# Fitting a nanobody to a helical face of a beta-lactamase

How do you grip a surface where charged, amide and oily side chains sit side by side? Covering the oily ones pays, but polar groups stripped of water need new partners. That is the problem posed by this mostly helical site on a beta-lactamase from Campylobacterota.

Here is the target: METTMENANKAFNEERYDVSFAMFNALAKEGYTDAIYLVGRHYKEGYGVEADHEKAISIWKRASKRGSLDAQYALLEITQTTTQCCKG

And our starting nanobody: QVQLVESGGGLVQAGGSLRLSCAASGRTSLINAMGWFRQAPGKEREFVAAIHLRVGSTYYADSVKGRFTISRDNAKNTVYLQMNSLKPEDTAVYYCAAGGYFSYSMSEYNLNYWGQGTQVTVSS

This is the structural model for those sequences.
């Protein structure tokens, strides 16, 4: 099976997350910004990999620097807290 | 599961205006992007316009820049396509589409949800 954005998205939509994770990682190494964002999403949600929010944030910072609006929004959302900080 | 329902299509004279609406329902947290595609008889479906639902950035096909405006109403989970200065070549079925991320290529591969389409006919 050819490693392309099309095939990676197909695997993801079919919930074959081990396949989609591997393909998006390969595409991310080739510099596909959308793939970088989607690897971060796999880490955030635990798709085909143990969930790791710190790794997701690190990956999304990369995608954001490359112009990913989805990563920019994801970073805002995941770093927000509704819990107390100094005063509630 | 996201459902998309288009409305606002119809018959209009060349030079006229029409506004399409697309209401999203269901698990709308699954989508970050919405857009419009169109397909004229005997032609391939083509990209028209898209909007990032969280950031609000908009993108247009060259053939519609300056004439069409996409906008959103997040409170209603609805996007609009305002079509001005309509031409006979704008005649097509217009499809609303949505996906979980925004792709600058606007490939159909990142759009998981599609409406059934609304007909726009522009007479000369």
């Amino acid at each position: 099976m050819e490693t392309t954005m099309e095939n990676a998205n197909k695997a993801f939509n079919e919930e074959r997350y081990d396949v989609s994770f591997a393909m998006f990682n390969a595409l991310a190494k080739e510099g596909y910004t959308d793939a970088i964002y989607l690897v971060g999403r796999h880490y955030k949600e635990g798709y085909g990999v143990e969930a790791d929010h710190e790794k997701a944030i690190s990956i999304w910072k990369r995608a954001s620097k490359r112009g990913s609006l989805d990563a920019q929004y994801a970073l805002l959302e995941i770093t927000q807290t509704t819990t107390q900080c100094c005063k509630g | 599961q996201v459902q998309l329902v288009e409305s606002g299509g119809g018959l209009v004279q060349a030079g006229g205006s029409l506004r399409l609406s697309c209401a999203a329902s269901g698990r709308t947290s699954l989508i970050n992007a919405m857009g419009w595609f169109r397909q004229a008889p005997g032609k391939e479906r083509e990209f028209v316009a898209a909007i990032h639902l969280r950031v609000g950035s908009t993108y247009y096909a060259d053939s519609v820049k300056g004439r069409f405006t996409i906008s959103r109403d997040n409170a209603k989970n609805t996007v609009y396509l305002q079509m001005n200065s309509l031409k006979p070549e704008d005649t097509a079925v217009y499809y609303c589409a949505a996906g979980g991320y925004f792709s600058y290529s606007m490939s159909e591969y990142n759009l998981n949800y599609w409406g059934q389409g609304t007909q726009v006919t522009v007479s000369s």

Every structure is modeled, and every verdict on binding is a prediction drawn from those models, not a measurement. Numbering runs sequentially along each chain. All changes are in the nanobody, and each mutant is built on and compared with the baseline, the best design so far. The starting design has no reliable pose on the target.

## Leu30→Gln/Gly100→Thr

This mutant's predicted affinity is roughly maintained. It adds polar side chains to CDR1 and CDR3, but the pose remains uncertain, and we keep the baseline.

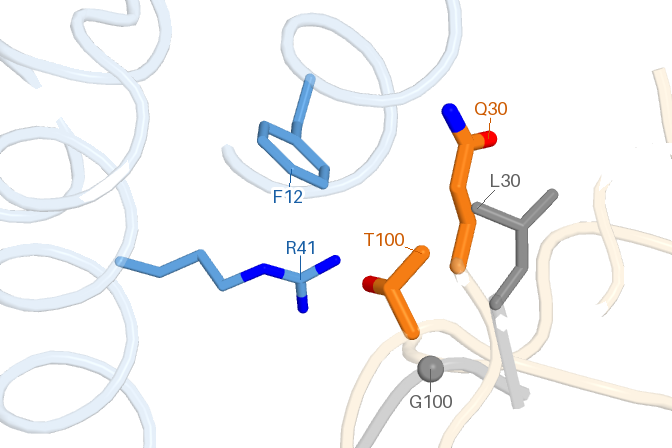
Leu30→Gln/Gly100→Thr with target Phe12 and Arg41; in the close-ups, old side chains are gray, new ones orange and target residues blue. In every panel, a dashed line is a polar contact in that particular model; the text goes by what most predictions agree on, which may be fewer bonds.

## Arg54→Asn/Tyr101→Arg

Here, modeled binding falls short of the baseline. A positive charge leaves CDR2 and another replaces a ring in CDR3. Without a dependable pose, contacts cannot tell us why.

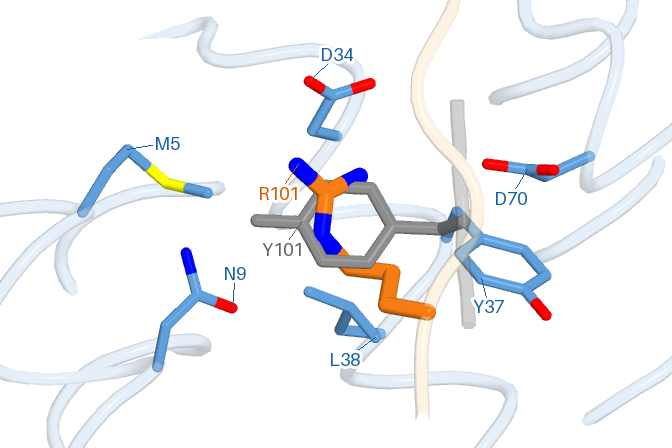
Tyr101→Arg with target residues including Asp34, Tyr37 and Leu38.

## Arg54→Phe/Gly100→Tyr

After these changes, we expect the target to be bound less well. Aromatic rings offer surface to bury, yet adding these two yields no settled placement.

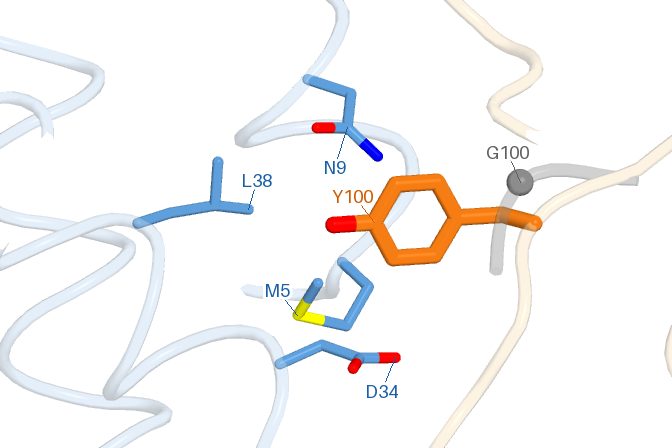
Gly100→Tyr with target Met5, Asn9, Asp34 and Leu38, the old binder overlaid on the new pose.

## Tyr101→Arg/Phe102→Arg

The computed outcome is a destabilized complex. Two adjacent CDR3 rings become cations, which are costly to bury, though the docking is too uncertain to confirm that explanation.

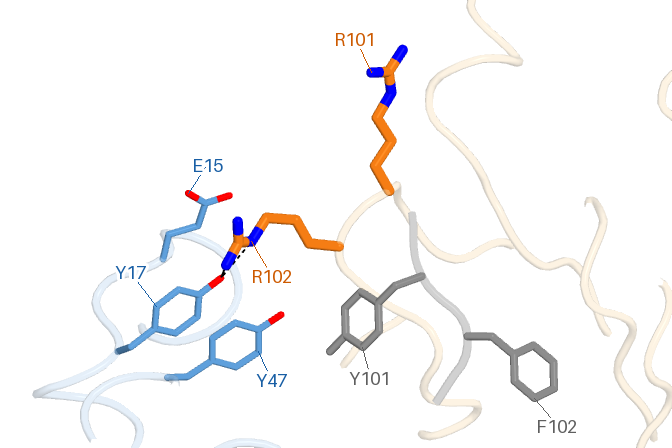
Tyr101→Arg/Phe102→Arg with target Glu15, Tyr17 and Tyr47, the old binder overlaid on the new pose.

## His52→Lys/Arg54→Ile

This pair makes for a worse predicted binder. CDR2 gains a charge at position 52 and loses one at 54, and its contacts remain unresolved.

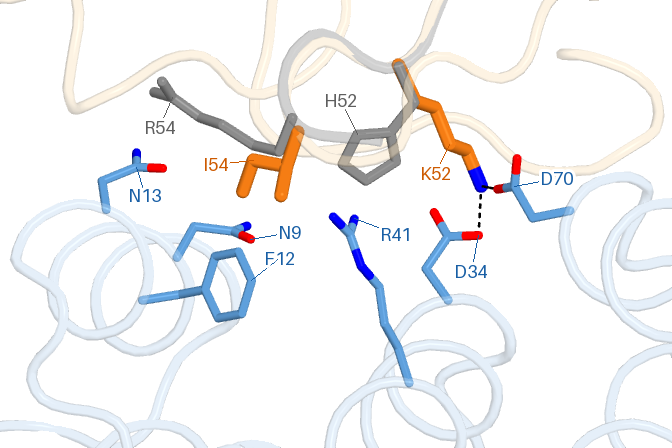
His52→Lys/Arg54→Ile with target residues including Arg41 and Asp70, the old binder overlaid on the new pose.

## Tyr104→Arg/Tyr109→Asn

Predicted affinity holds about steady. We can now read a pose: in CDR3, Asn109 rests against target Glu6, while Arg104 finds no lasting partner. That brings no clear advantage, so the baseline stays.

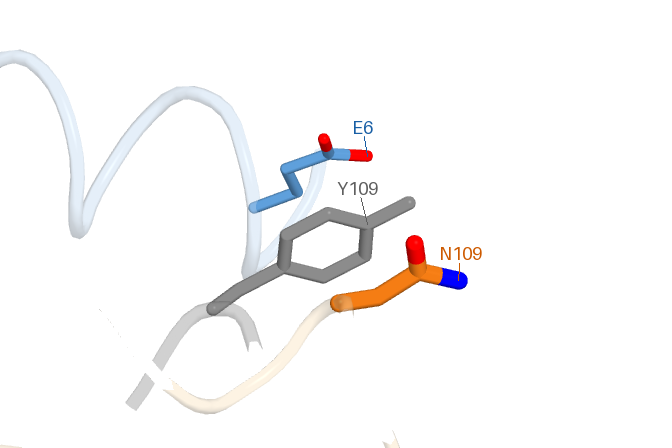
Tyr109→Asn with target Glu6.

## His52→Tyr/Ser103→Lys

In the model, this mutant's binding trails the baseline. CDR2 takes a larger ring and CDR3 a long cation, with no trustworthy contacts to explain the decline.

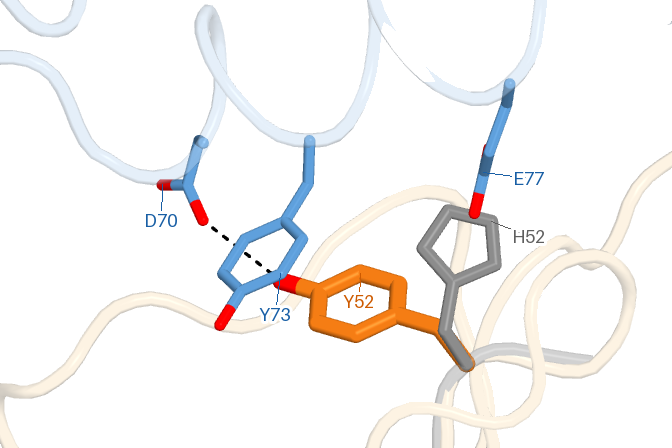
His52→Tyr with target Asp70, Tyr73 and Glu77, the old binder overlaid on the new pose.

## Asn32→Gly/Tyr101→Phe

With these changes, the target is predicted to be held more weakly. We lose a CDR1 amide and a CDR3 hydroxyl, both able to hydrogen bond, but cannot say which matters.

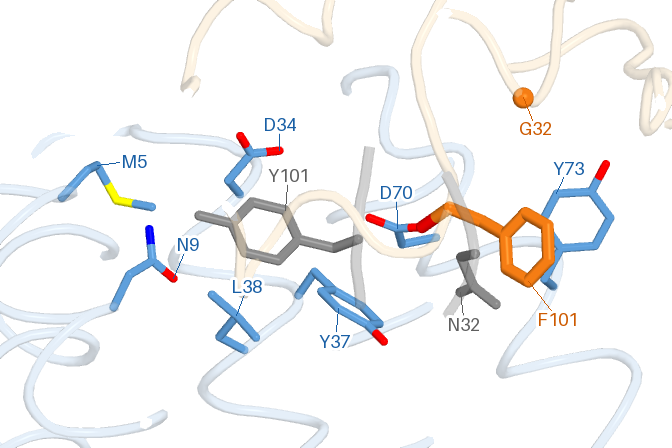
Asn32→Gly/Tyr101→Phe with target residues including Tyr37, Asp70 and Tyr73.

## Tyr101→Pro/Tyr109→Met

The result is a less stable modeled complex. CDR3 gives up two rings, and proline restricts its backbone. The pose is again undetermined.

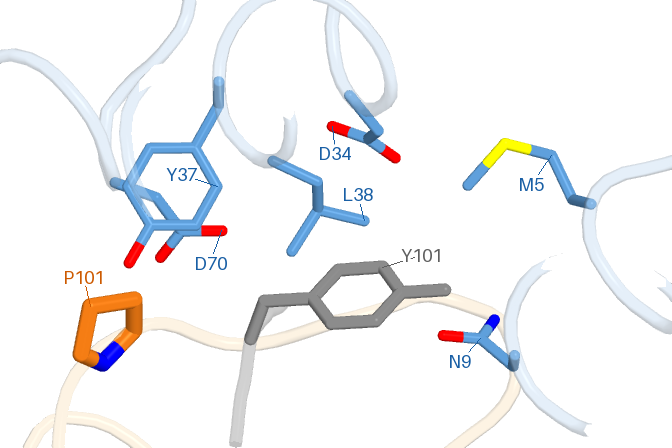
Tyr101→Pro with target residues including Met5, Tyr37 and Leu38.

## Phe102→Tyr/Tyr109→Phe

This exchange gives a poorer binder by prediction. It merely moves a hydroxyl between CDR3 rings, and no firm contacts account for the loss.

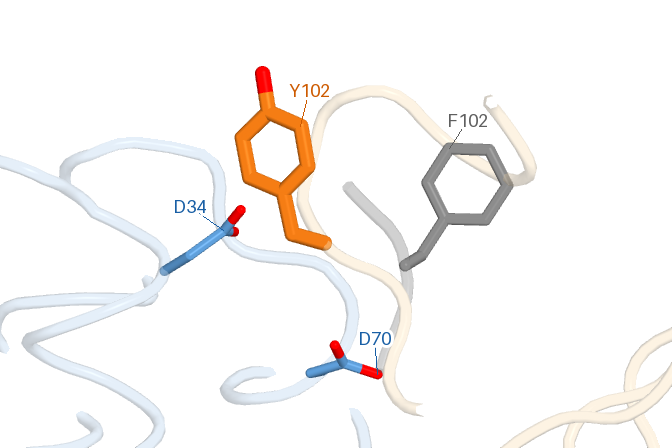
Phe102→Tyr with target Asp34 and Asp70.

## His52→Lys/Tyr109→His

Computed affinity decreases, and the placement stays doubtful. Each replacement of His52 so far has accompanied a decline, though always alongside another change.

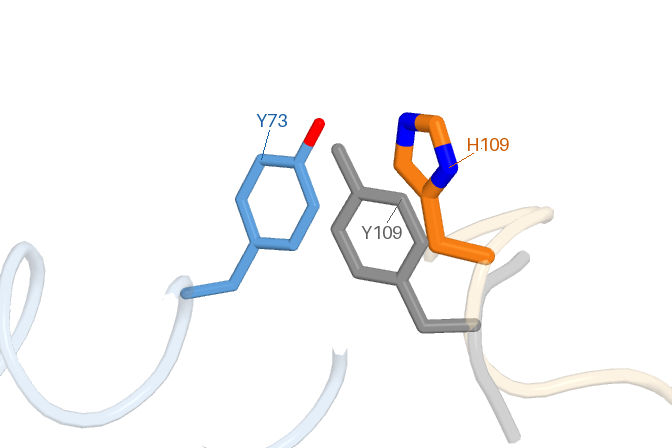
Tyr109→His with target Tyr73, the old binder overlaid on the new pose.

## Tyr59→Glu/Phe102→Tyr

Predicted binding runs about level with the baseline. A pose emerges in which Tyr102 makes a backbone hydrogen bond with target Asp70, while Glu59 in CDR2 makes no consistent contact. Neither change is carried forward.

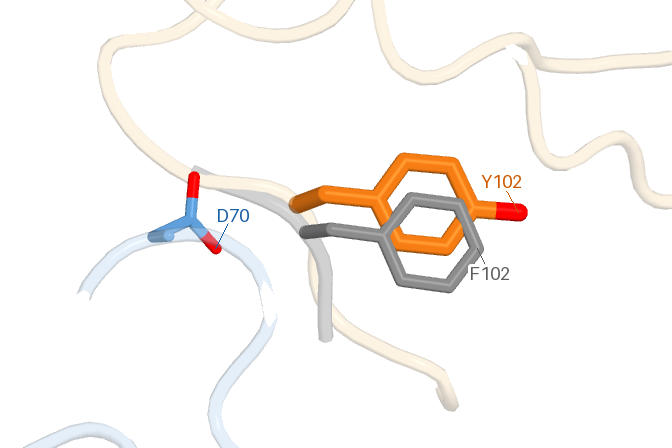
Phe102→Tyr with target Asp70.

## Val55→Leu/Tyr101→Ser

We expect the target to be bound about as well as before. CDR2 gains a carbon and CDR3 loses a ring, with no clear pose. So losing Tyr101 does not always accompany a penalty. The baseline stands.

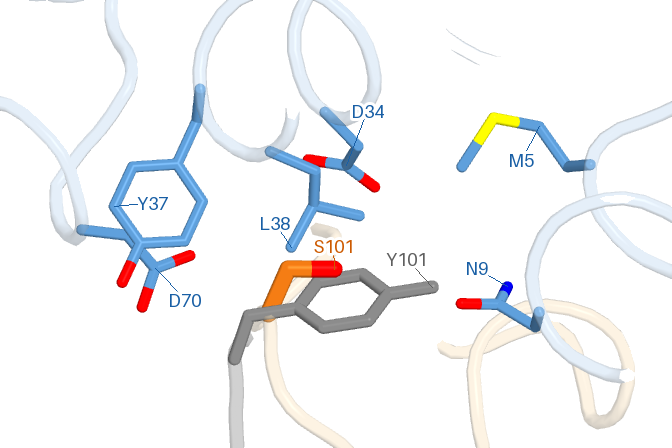
Tyr101→Ser with target residues including Asp34, Tyr37 and Leu38.

## Val55→Phe/Tyr109→Asn

These changes are predicted to destabilize the complex. Asn109 was tolerated alongside Arg104, which casts suspicion on the bulky Phe55, but no reliable pose backs that inference.

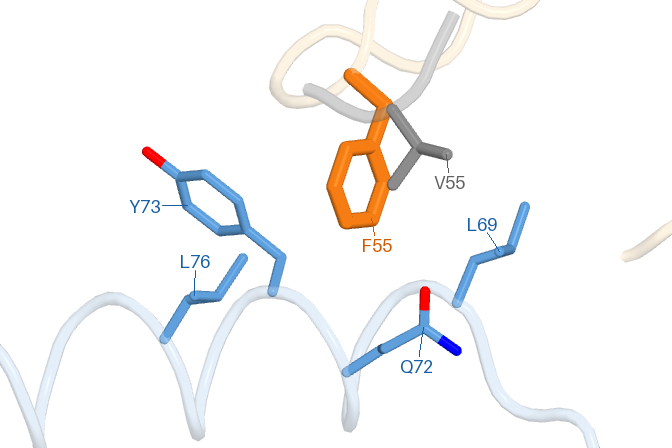
Val55→Phe with target Leu69, Gln72, Tyr73 and Leu76.

## Arg54→Met/Tyr101→Asn

This makes for a weaker modeled binder, without interpretable contacts. Every mutant lacking Arg54 has fared worse, hinting that its charge helps, although none tests it alone.

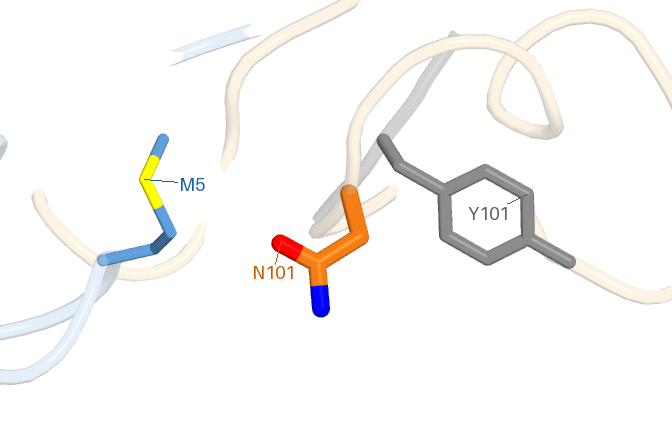
Tyr101→Asn with target Met5, the old binder overlaid on the new pose.

## Ser29→Gly/Gly100→Ile

Predicted affinity increases greatly, and this mutant becomes the baseline. Where we had no dependable pose, Ile100 in CDR3 now nestles against target Phe12 and Leu38 and makes a backbone hydrogen bond with Arg41. Gly29 in CDR1 only grazes Arg41.

A branched hydrocarbon is a natural match for those two oily side chains. Threonine, smaller and polar, and tyrosine, considerably larger, brought no such gain in their mutants. I would infer that isoleucine fits this patch, but Gly29 may also help by loosening CDR1, and we cannot separate the two.

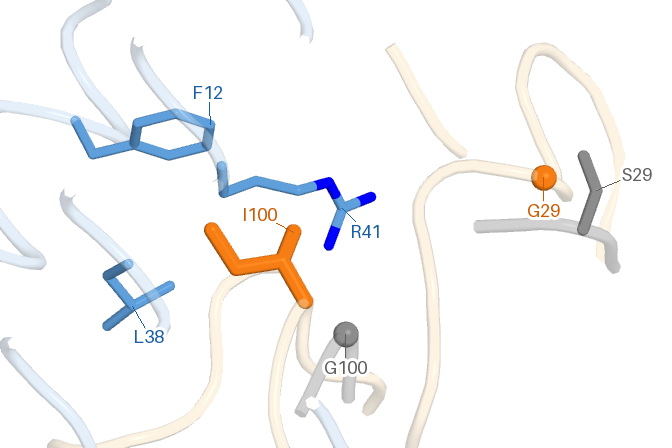
Ser29→Gly/Gly100→Ile with target Phe12, Leu38 and Arg41.

## Leu30→Phe/Asn112→Lys

Modeled binding falls far below the new baseline. In CDR3, Asn112 was hydrogen bonding to target Asn9 and Asn13; lysine instead leans on Asn13 and forms a salt bridge with Glu15. In CDR1, Leu30's backbone hydrogen bond with Arg41 gives way to Phe30 lying against Glu45.

Elsewhere, binder Asn32 loses its bond to target Tyr37, Tyr101 shifts from Met5 to Asn9, and Tyr109 picks up both Met5 and Asn9. An amide can both donate and accept hydrogen bonds, whereas lysine only donates, so the salt bridge may be poor compensation. The large ring at position 30 could also be responsible. We discard both changes.

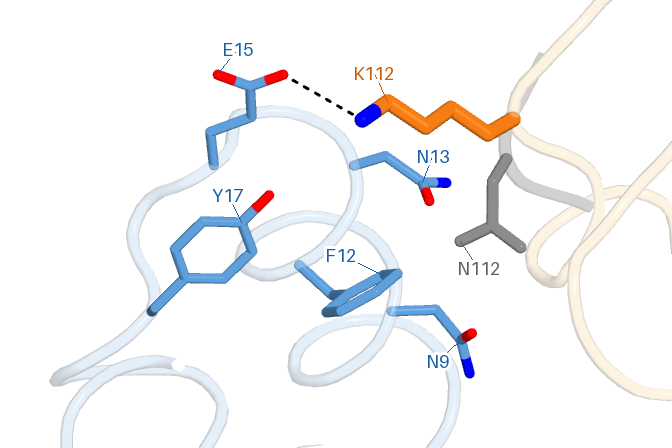
Asn112→Lys with target Asn9, Phe12, Asn13, Glu15 and Tyr17.

## Leu30→Gly/Asn32→Ser

After these changes, the target is predicted to be bound better, and we keep both. Gly30 only brushes Arg41, giving up Leu30's backbone hydrogen bond. Ser32 retains Asn32's bond to target Asp70 but drops the one to Tyr37.

So CDR1 loses bonds, and the gains appear in CDR2. Binder Arg54 forms a salt bridge with target Glu77, despite approaching the like-charged Arg41, and Val55 settles against Tyr73. Perhaps a slimmer CDR1 lets its neighbor move in, though neither change can claim that alone.

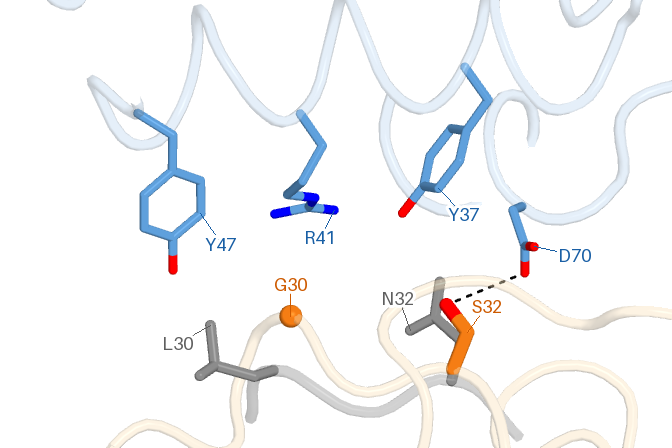
Leu30→Gly/Asn32→Ser with target Tyr37, Arg41, Tyr47 and Asp70.

## What this target asks of a binder

The best design carries Ser29→Gly/Leu30→Gly/Asn32→Ser/Gly100→Ile. Its predicted binding is far better than the start's, with moderate confidence in the interface.

Its sequence is: QVQLVESGGGLVQAGGSLRLSCAASGRTGGISAMGWFRQAPGKEREFVAAIHLRVGSTYYADSVKGRFTISRDNAKNTVYLQMNSLKPEDTAVYYCAAGIYFSYSMSEYNLNYWGQGTQVTVSS

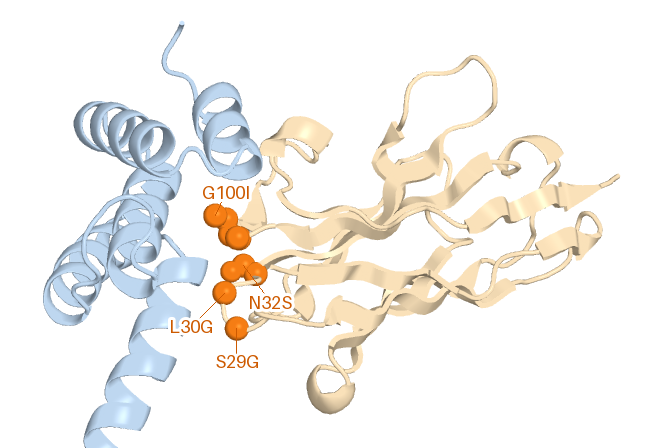
The final complex, target pale blue and binder pale orange, with side chains that differ from the start as orange spheres.

The predictions favor a hydrophobic center in CDR3: a branched aliphatic residue at 100 on target Phe12 and Leu38, and an aromatic at 101 spanning Met5, Asp34, Tyr37 and Leu38.

Around it, they favor hydrogen bonding. Binder Asn112 pairs its amide with target Asn9 and Asn13, supported by backbone bonds involving binder Asn110 and Leu111. Target Asp70 bonds with binder Ser32 and His52 and, through a backbone bond, Phe102. Binder Arg27 and Arg54 supply positive partners for target Glu45 and Glu77, while Val55 covers Leu69 and Tyr73. CDR1 does best with small residues at 29, 30 and 32.

They disfavor combining a ring at 30 with lysine at 112, putting arginines at 101 and 102, and replacing His52 or Arg54. Because the changes all came in pairs, these remain inferences about individual positions, awaiting experiment.